# Minibinder variants against a putative nickel-responsive regulator

Target, a putative nickel-responsive regulator: MSRIVRFGVSVPRELLEEFDKILKYMGFRDRSKAIQVAMRNLLSEYRWMKDIKGICTGAIIILFDHTVRGLEDMLTHVQHDFTDIITSTMHIHLDEKNCLEIIAVKGESSSIKDLAYKLTTIRGVKQLKIAVVAV

Starting binder: MTPIERFADELMRNRTAEAPFYLLDDGREIVIRVRATVEERDGKPFVDLEPDKDPAATLNFIERFGFSLLAEIVARQ

Predicted starting complex, target first:
């Protein structure tokens, strides 16, 4: 029988307000259940990424705030270390703050995951998605 | 040649391209003007895309043509 554990977290106010708004719509009775579902979904996504192996092709897609000082230089620096798996990059100016970058990749799944991890940890990167298939 | 193939061919040949693209948005035909430049970074194409001012139209273009454009660019490398 699993023991219930209590813990606290610090979150941006606006994020929590948006989260609370959707709980009722999604049918959650309280934050605890919604957070448990979010944790299970994150673990499921991680396990899927961990289990994919071999040569993959596809893209890493990032949304970032290009007004953050040094961000674009850091993005370029990180990508420079992965030229063996990057086949092309597309940079799209969405609006005054937001850029979308699509990094086309082909190579070992471990290398693709490593690149994605390094990109997602850069300050100013808002979202990152990986869309790859094994070949 | 399809419009996206022609755009990629112009882009890779001239390092810049500009063209209109026709999209369907809720059953209505809309047009966006897409401009792009390309340079090489570490021997790989890096494309800077400046599509229409409307972000929703830009995302519509990327959803429909984004992977096709990247594939055509790689093929012309």
């Amino acid at each position: 029988m699993s023991r219930i554990v209590r813990f606290g977290v610090s979150v941006p106010r606006e994020l929590l307000e948006e989260f609370d708004k959707i709980l009722k719509y999604m049918g959650f009775r309280d934050r605890s259940k919604a957070i448990q579902v979010a944790m299970r979904n994150l673990l499921s996504e991680y396990r899927w990424m961990k289990d994919i192996k071999g040569i993959c092709t596809g893209a890493i897609i990032i949304l970032f705030d290009h007004t953050v000082r040094g961000l674009e230089d850091m993005l370029t620096h990180v990508q420079h270390d992965f030229t063996d798996i990057i086949t092309s990059t597309m940079h799209i100016h969405l609006d005054e703050k937001n850029c979308l970058e699509i990094i086309a990749v082909k190579g070992e799944s471990s290398s693709i995951k490593d690149l994605a991890y390094k990109l997602t940890t850069i300050r100013g990167v808002k979202q990152l998605k990986i869309a790859v298939v094994a070949v | 040649m399809t419009p996206i193939e022609r755009f990629a061919d112009e882009l890779m040949r001239n390092r810049t391209a500009e063209a209109p693209f026709y999209l369907l948005d809720d059953g209505r035909e809309i047009v966006i003007r897409v401009r792009a430049t390309v340079e090489e970074r570490d021997g790989k194409p890096f494309v800077d895309l400046e599509p229409d001012k409307d972000p929703a139209a830009t995302l519509n273009f990327i959803e429909r043509f984004g992977f096709s454009l990247l594939a055509e660019i790689v093929a012309r490398q």

All structures and outcomes below come from computational prediction, not from laboratory measurement.

## 1. K44L+L49E+F67Y

Binder K44 hydrogen-bonds to the backbone of target T83 and I86. L49 pairs backbones with target H91 and rests on M90 and I92, while F67 meets target A59. The predicted verdict is a severely impaired binder, with no reliable placement on the target. A charge beside nonpolar M90 and I92 is a plausible cause, though leucine at 44 also cannot make lysine's side-chain hydrogen bonds.

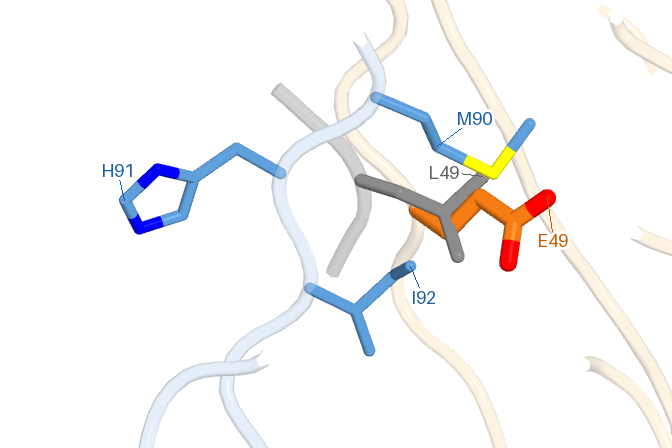
L49E near target M90, H91 and I92, with the old side chain gray, the new one orange and target residues blue. Here and below, any dashes link polar atoms that lie close in one sampled model; the description keeps to bonds found in a majority of the models.

## 2. P45H+V47N+L70Q

Binder P45 and V47 pair with the target backbone at T89 and H91, their side chains meeting S88 and M90, respectively. Helix residue L70 lies against target M90 and I102. Modelled binding drops sharply, and no dependable complex emerges. Polar amides at 47 and 70 probably suit the hydrophobic surface around target M90 poorly.

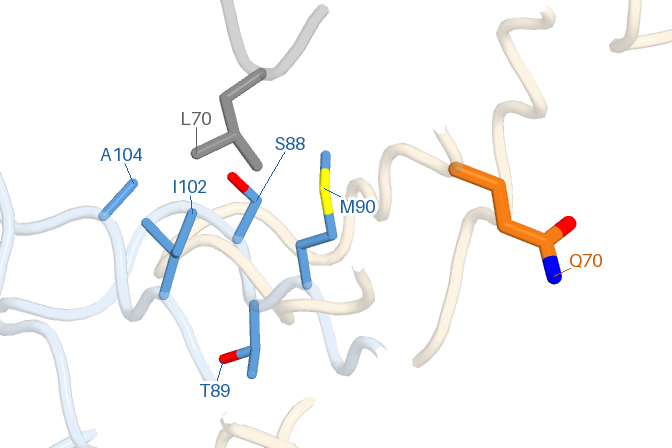
L70Q, overlaid on the earlier design's pose, with target S88, T89, M90, I102 and A104.

## 3. F46Y+L49A+T58I

Binder F46 lies across target T89 and H91, L49 contacts M90 and I92, and helix residue T58 only grazes I92 and L94. These mutations raise predicted affinity, and all are carried forward. Y46 adds a hydrogen bond to target H91. A49 gives up the side-chain contacts but extends backbone pairing to target H93, while I58 and binder P55 settle against target L94. A smaller residue at 49 may let the strands pair further, although the gain cannot be assigned to one mutation.

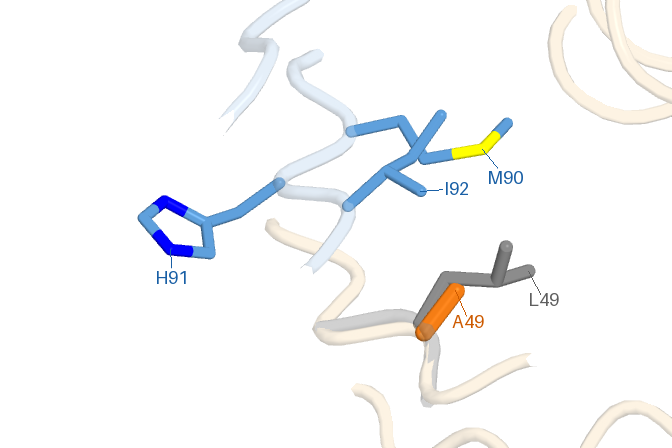
L49A with target M90, H91 and I92.

## 4. V47N+L69S+L70W

Binder V47, L69 and L70 all contact target M90, and L70 also reaches I102. This variant is predicted to bind far more weakly than the best design so far, and its position on the target is uncertain. Asparagine and serine likely strip hydrophobic cover from M90, and tryptophan may be too large for position 70.

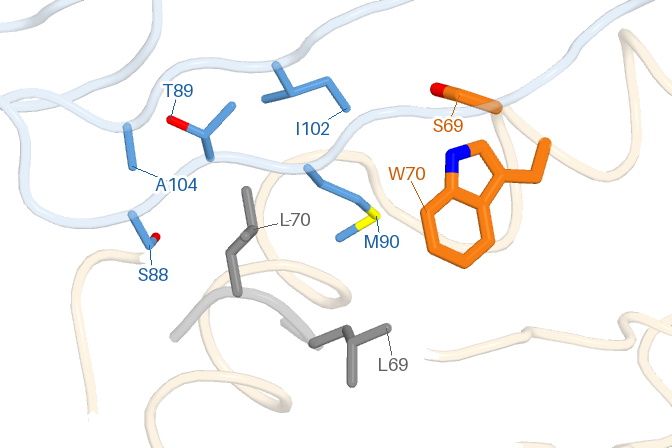
L70W and L69S, overlaid on the earlier design's pose, with target S88, T89, M90, I102 and A104.

## 5. A49G+I62M+L70M

Binder A49 pairs with target H91 and H93, I62 touches I92, L100 and I102, and L70 touches M90 and I102. The computed result is a much poorer binder. G49 keeps the pairing, M62 contacts target I92 and L94, and M70 adds S88 and T89. Binder E63 gains a salt bridge to target K129, but binder D42 loses its hold on target H80 and T83. That loss, or the flexibility of glycine and methionine, may outweigh the additions.

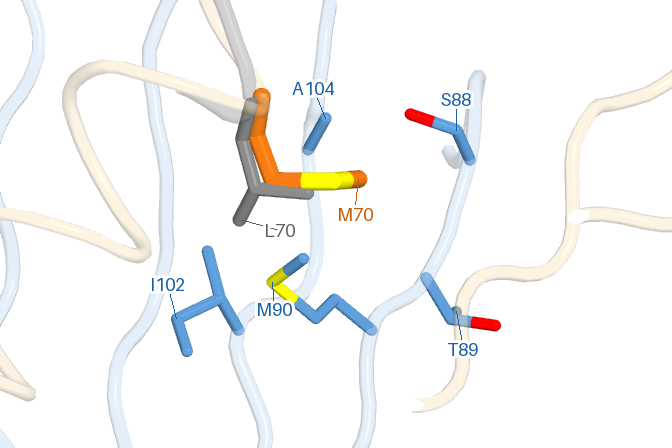
L70M, with the old binder overlaid on the new pose, beside target S88, T89, M90, I102 and A104.

## 6. V47E+E50N+F67W

Binder V47 sits against target M90, E50 against H93, and F67 against A59 and I61. Binding falls steeply in the model, which finds no convincing arrangement. Burying glutamate beside target M90 is probably costly, and tryptophan may crowd position 67.

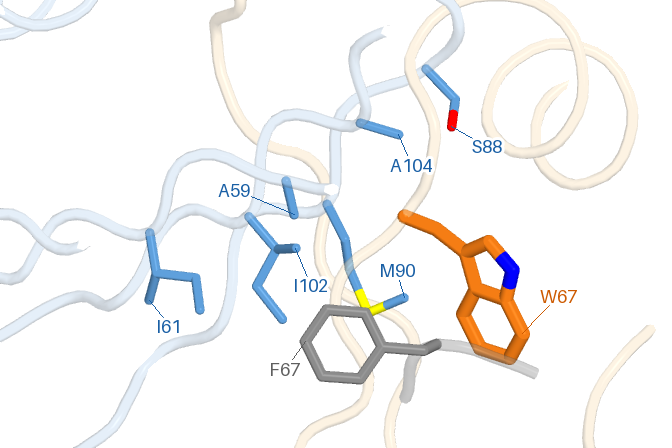
F67W, overlaid on the earlier design's pose, with target A59, I61, S88, M90, I102 and A104.

## 7. V47T+G66E+V74L

Binder V47 contacts target M90, G66 brushes the same residue, and V74 meets T87. The mutations greatly lower predicted affinity and leave the binding mode unresolved. Threonine resembles valine in shape but brings a hydroxyl toward target M90. Glutamate at 66 adds bulk and charge nearby, so either could be responsible, as could the larger L74.

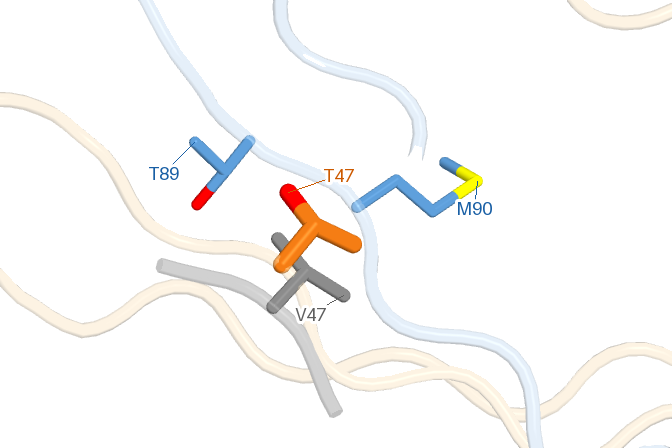
V47T with target T89 and M90.

## 8. R41Q+V47I+L70I

Binder R41 only skims target T76, while V47 and L70 both contact M90. The variant roughly matches the best design so far in predicted binding and is not adopted. Q41 remains peripheral, and both isoleucines reproduce the earlier contacts. These positions seem to tolerate aliphatic side chains of similar size.

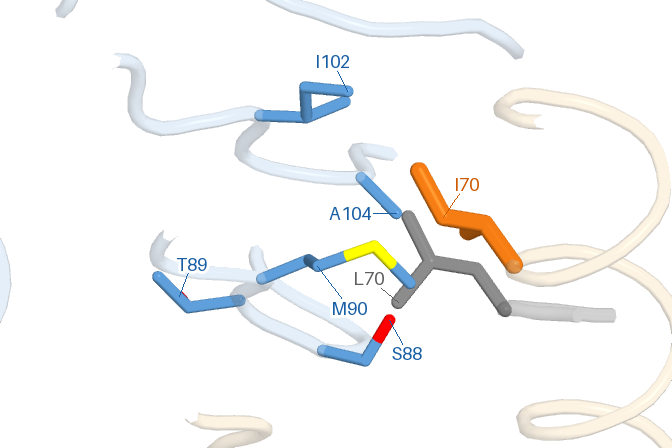
L70I with target S88, T89, M90, I102 and A104.

## 9. K44T+P45K+E50H

Binder K44 hydrogen-bonds to the backbone of target T83 and I86 and touches T87. P45 rests on target S88, and E50 on H93. The prediction is a greatly weakened binder. T44 bonds to target I86 but not T83, K45 adds backbone pairing with T87 but leaves S88, and H50 stays on H93. Binder D42 detaches from target H80 and T83, suggesting that the changes at 44 and 45 unsettle the neighboring loop.

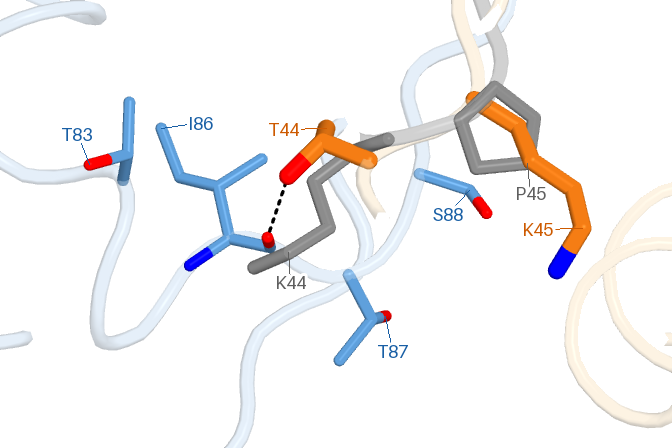
K44T and P45K with target T83, I86, T87 and S88.

## 10. L23I+I62V

Binder L23, on the first strand, has no persistent target contact. Helix residue I62 meets target I92, L100 and I102. Modelled binding rises, and both mutations are kept. I23 stays out of the interface, while V62 retains target L100 and I102 but loses I92. The contacts do not explain the gain, which may reflect a better fit within the binder.

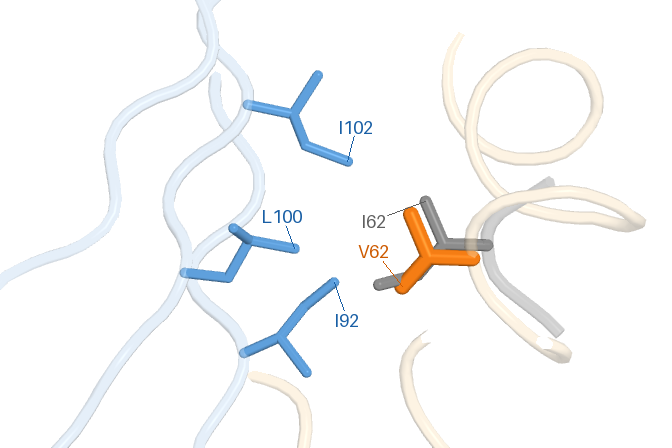
I62V with target I92, L100 and I102.

## 11. D42Q+K44Y+E50R

Binder D42 hydrogen-bonds to target H80 and touches T83, K44 bonds to the backbone of T83 and I86, and E50 contacts H93. Predicted affinity is essentially unchanged, and the variant is set aside. Q42 keeps its contacts without the hydrogen bond, Y44 trades its hydrogen bonds for contact along target I86 to T89, and R50 bonds to H93. Binder Y46 loses target T89. Gains and losses appear to cancel.

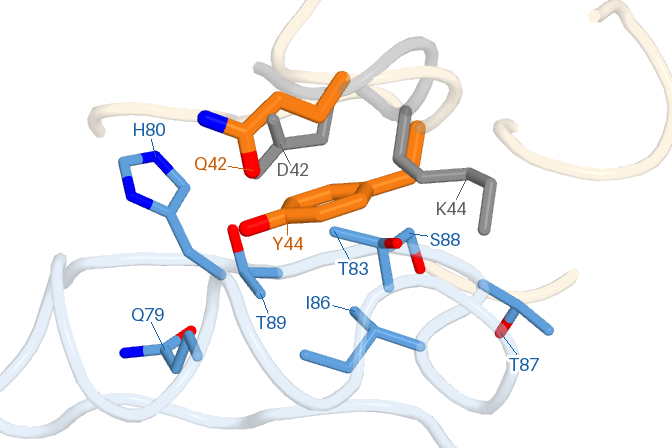
K44Y and D42Q with target Q79, H80, T83, I86, T87, S88 and T89.

## 12. V47L+D48L+I58T

Binder V47 touches target M90, D48 hydrogen-bonds to H93, and I58 lies on L94. The variant is expected to bind about as well as the best design so far, which stays in place. L47 and T58 preserve those contacts. L48 exchanges the hydrogen bond for contact with target H91, and binder E50 leaves H93. Isoleucine at 58 therefore seems dispensable, at least in this combination.

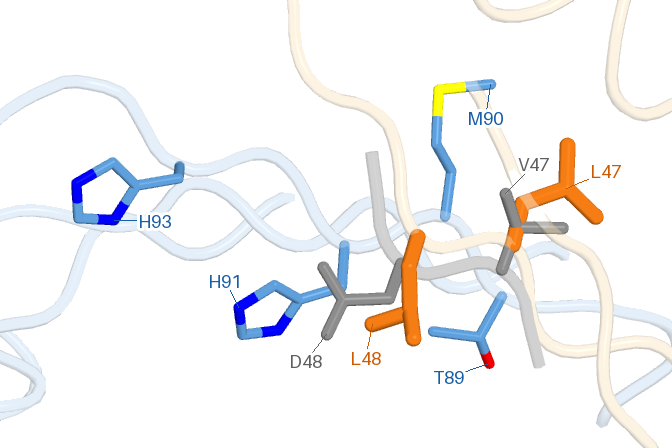
V47L and D48L with target T89, M90, H91 and H93.

## 13. Y46E+L69M+L70I

Binder Y46 covers target T89 and H91 and hydrogen-bonds to the latter, while L69 and L70 contact M90. The computed verdict is an impaired binder. M69 keeps target M90 and I70 spreads to S88, T89 and A104, but E46 only grazes T89, and binder D42 sits less closely against target H80 and T83. Since L70I is tolerated in variant 8, losing the aromatic ring at 46 is the likelier cause.

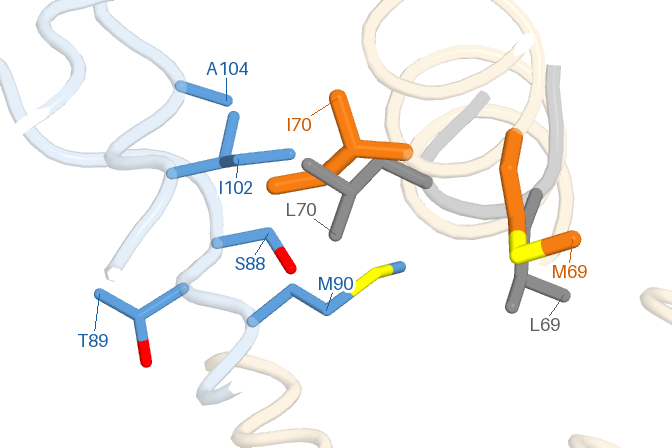
L70I and L69M with target S88, T89, M90, I102 and A104.

## 14. E50W+A56S+F61W

Binder E50 touches target H93, whereas helix residues A56 and F61 make no lasting target contact. Binding strengthens in the model, and all three mutations are retained. W50 lies against target H93, W61 reaches M90, and S56 stays clear. Binder F67 gains target I102 and L70 gains T89, while V62 loses L100 and L69 largely withdraws from M90. The broad indole rings may cover the target strand better, though neither is tested alone.

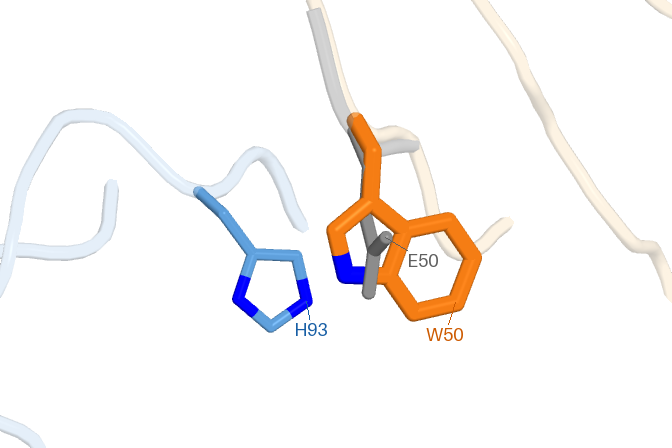
E50W with target H93.

## 15. D42Q+Y46D+L70W

Binder D42 hydrogen-bonds to target H80, Y46 to H91, and L70 nestles among S88, T89, M90 and I102. The mutations sharply reduce predicted affinity, and no trustworthy complex forms. D42Q is tolerated in variant 11, so the likelier causes are the lost ring at 46 and an oversized tryptophan at 70.

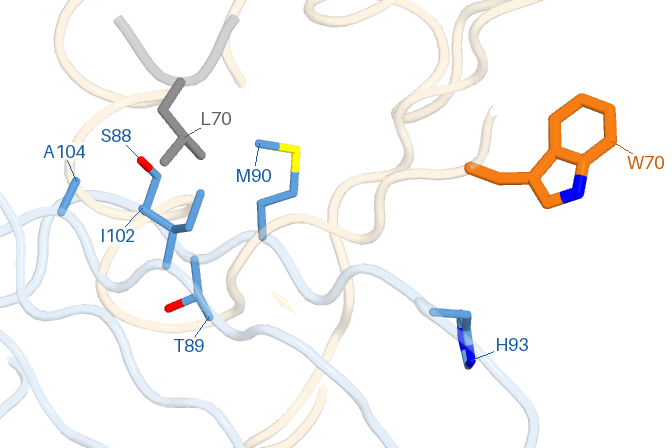
L70W, overlaid on the earlier design's pose, with target S88, T89, M90, H93, I102 and A104.

## 16. K44M+A49L

Binder K44 hydrogen-bonds to the backbone of target T83 and I86, and A49 pairs with H91 and H93. This variant falls below the best design so far in predicted binding. M44 touches target T83, I86 and T87 without hydrogen bonds. L49 keeps the pairing and regains target M90 and I92, but binder W61 loses M90. Leucine may compete with W61 for space, and the missing lysine bonds may also count.

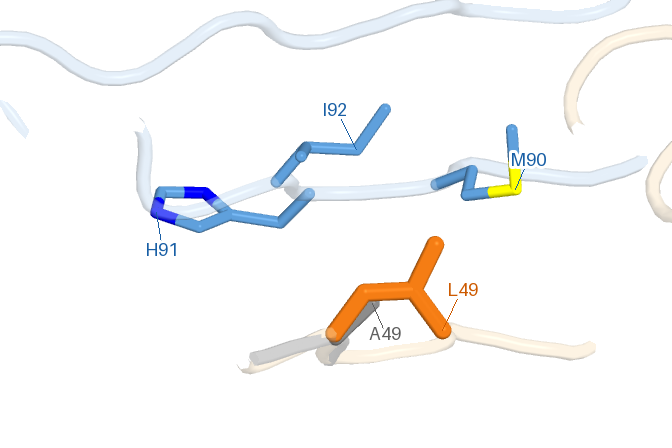
A49L with target M90, H91 and I92.

## 17. Y46I+A49T+L59K

Binder Y46 engages target T89 and H91, A49 pairs with H91 and H93, and L59 lightly touches L100. Modelled binding declines. I46 keeps only target T89, and K59 makes no stable contact. T49 touches target M90 and adds a bond to the H91 backbone, yet binder W61 again loses M90. Crowding from position 49 and the loss of tyrosine's contact with H91 are both plausible costs.

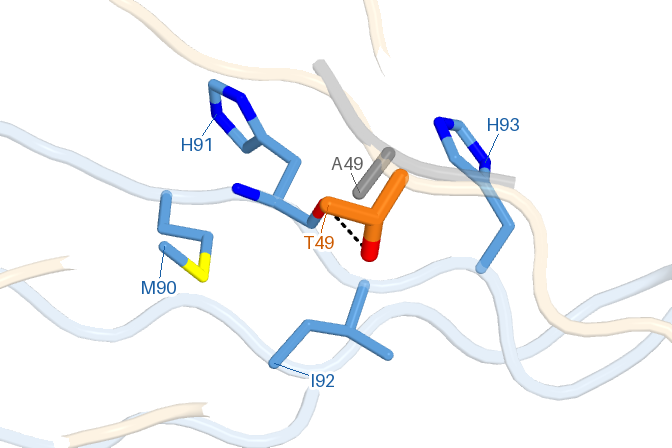
A49T with target M90, H91, I92 and H93.

## 18. V47A+F67H+L69A

Binder V47 contacts target M90, F67 rests on I61 and I102, and L69 is just within reach of M90. The predicted outcome is a far weaker binder that sits differently on the target. A47 keeps its backbone pairing and M90 contact, but H67 and A69 disengage. Binder W61 loses target M90, and L70 loses S88 and T89. Smaller or more polar side chains probably leave the hydrophobic interface underfilled.

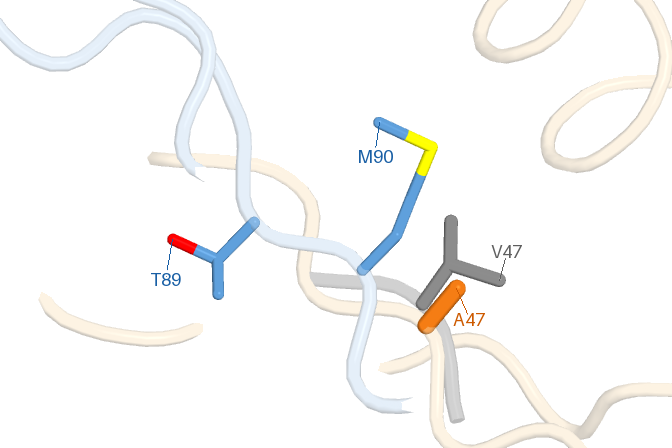
V47A with target T89 and M90.

## Final design

Variant 14 is the best overall, combining L23I, F46Y, L49A, E50W, A56S, T58I, F61W and I62V. It is predicted to bind far better than the starting design, with a confidently modelled interface.

Final sequence: MTPIERFADELMRNRTAEAPFYILDDGREIVIRVRATVEERDGKPYVDAWPDKDPSAILNWVERFGFSLLAEIVARQ

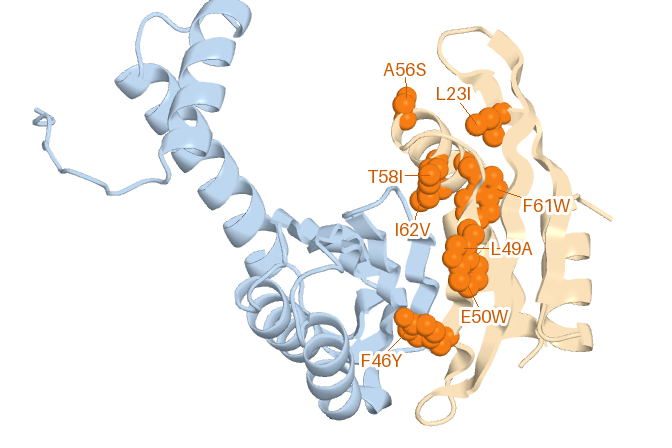
The final complex, with the target pale blue, the binder pale orange and side chains that differ from the start as orange spheres.

## What the target wants

The predictions favor a binder strand, residues 45 to 49, that pairs with the target backbone from T89 to H93, backed by a helix covering the hydrophobic surface around target M90 and I102. Because mutations are always combined, the preferences at single positions are inferences.

On the binder strand, the favored side chains are tyrosine at 46 for target T89 and H91, valine, isoleucine or leucine at 47 for M90, and alanine at 49. Tryptophan at 50, against target H93, and at 61, against M90, also belong to the best combination. On the helix, the predictions favor valine at 62, phenylalanine at 67 for target I61 and I102, and leucine or possibly isoleucine at 70. Binder D42 and K44 hold target H80, T83 and I86, although variant 11 suggests that other contacts can replace their hydrogen bonds.

The predictions disfavor polar or charged residues at binder positions 47 and 70, tryptophan at 70, loss of the aromatic ring at 46, and the replacements tried at 67. Glycine and residues larger than alanine at 49 also appear unfavorable. Extra contacts alone do not ensure stronger predicted binding, particularly when D42 or W61 loses its place on the target.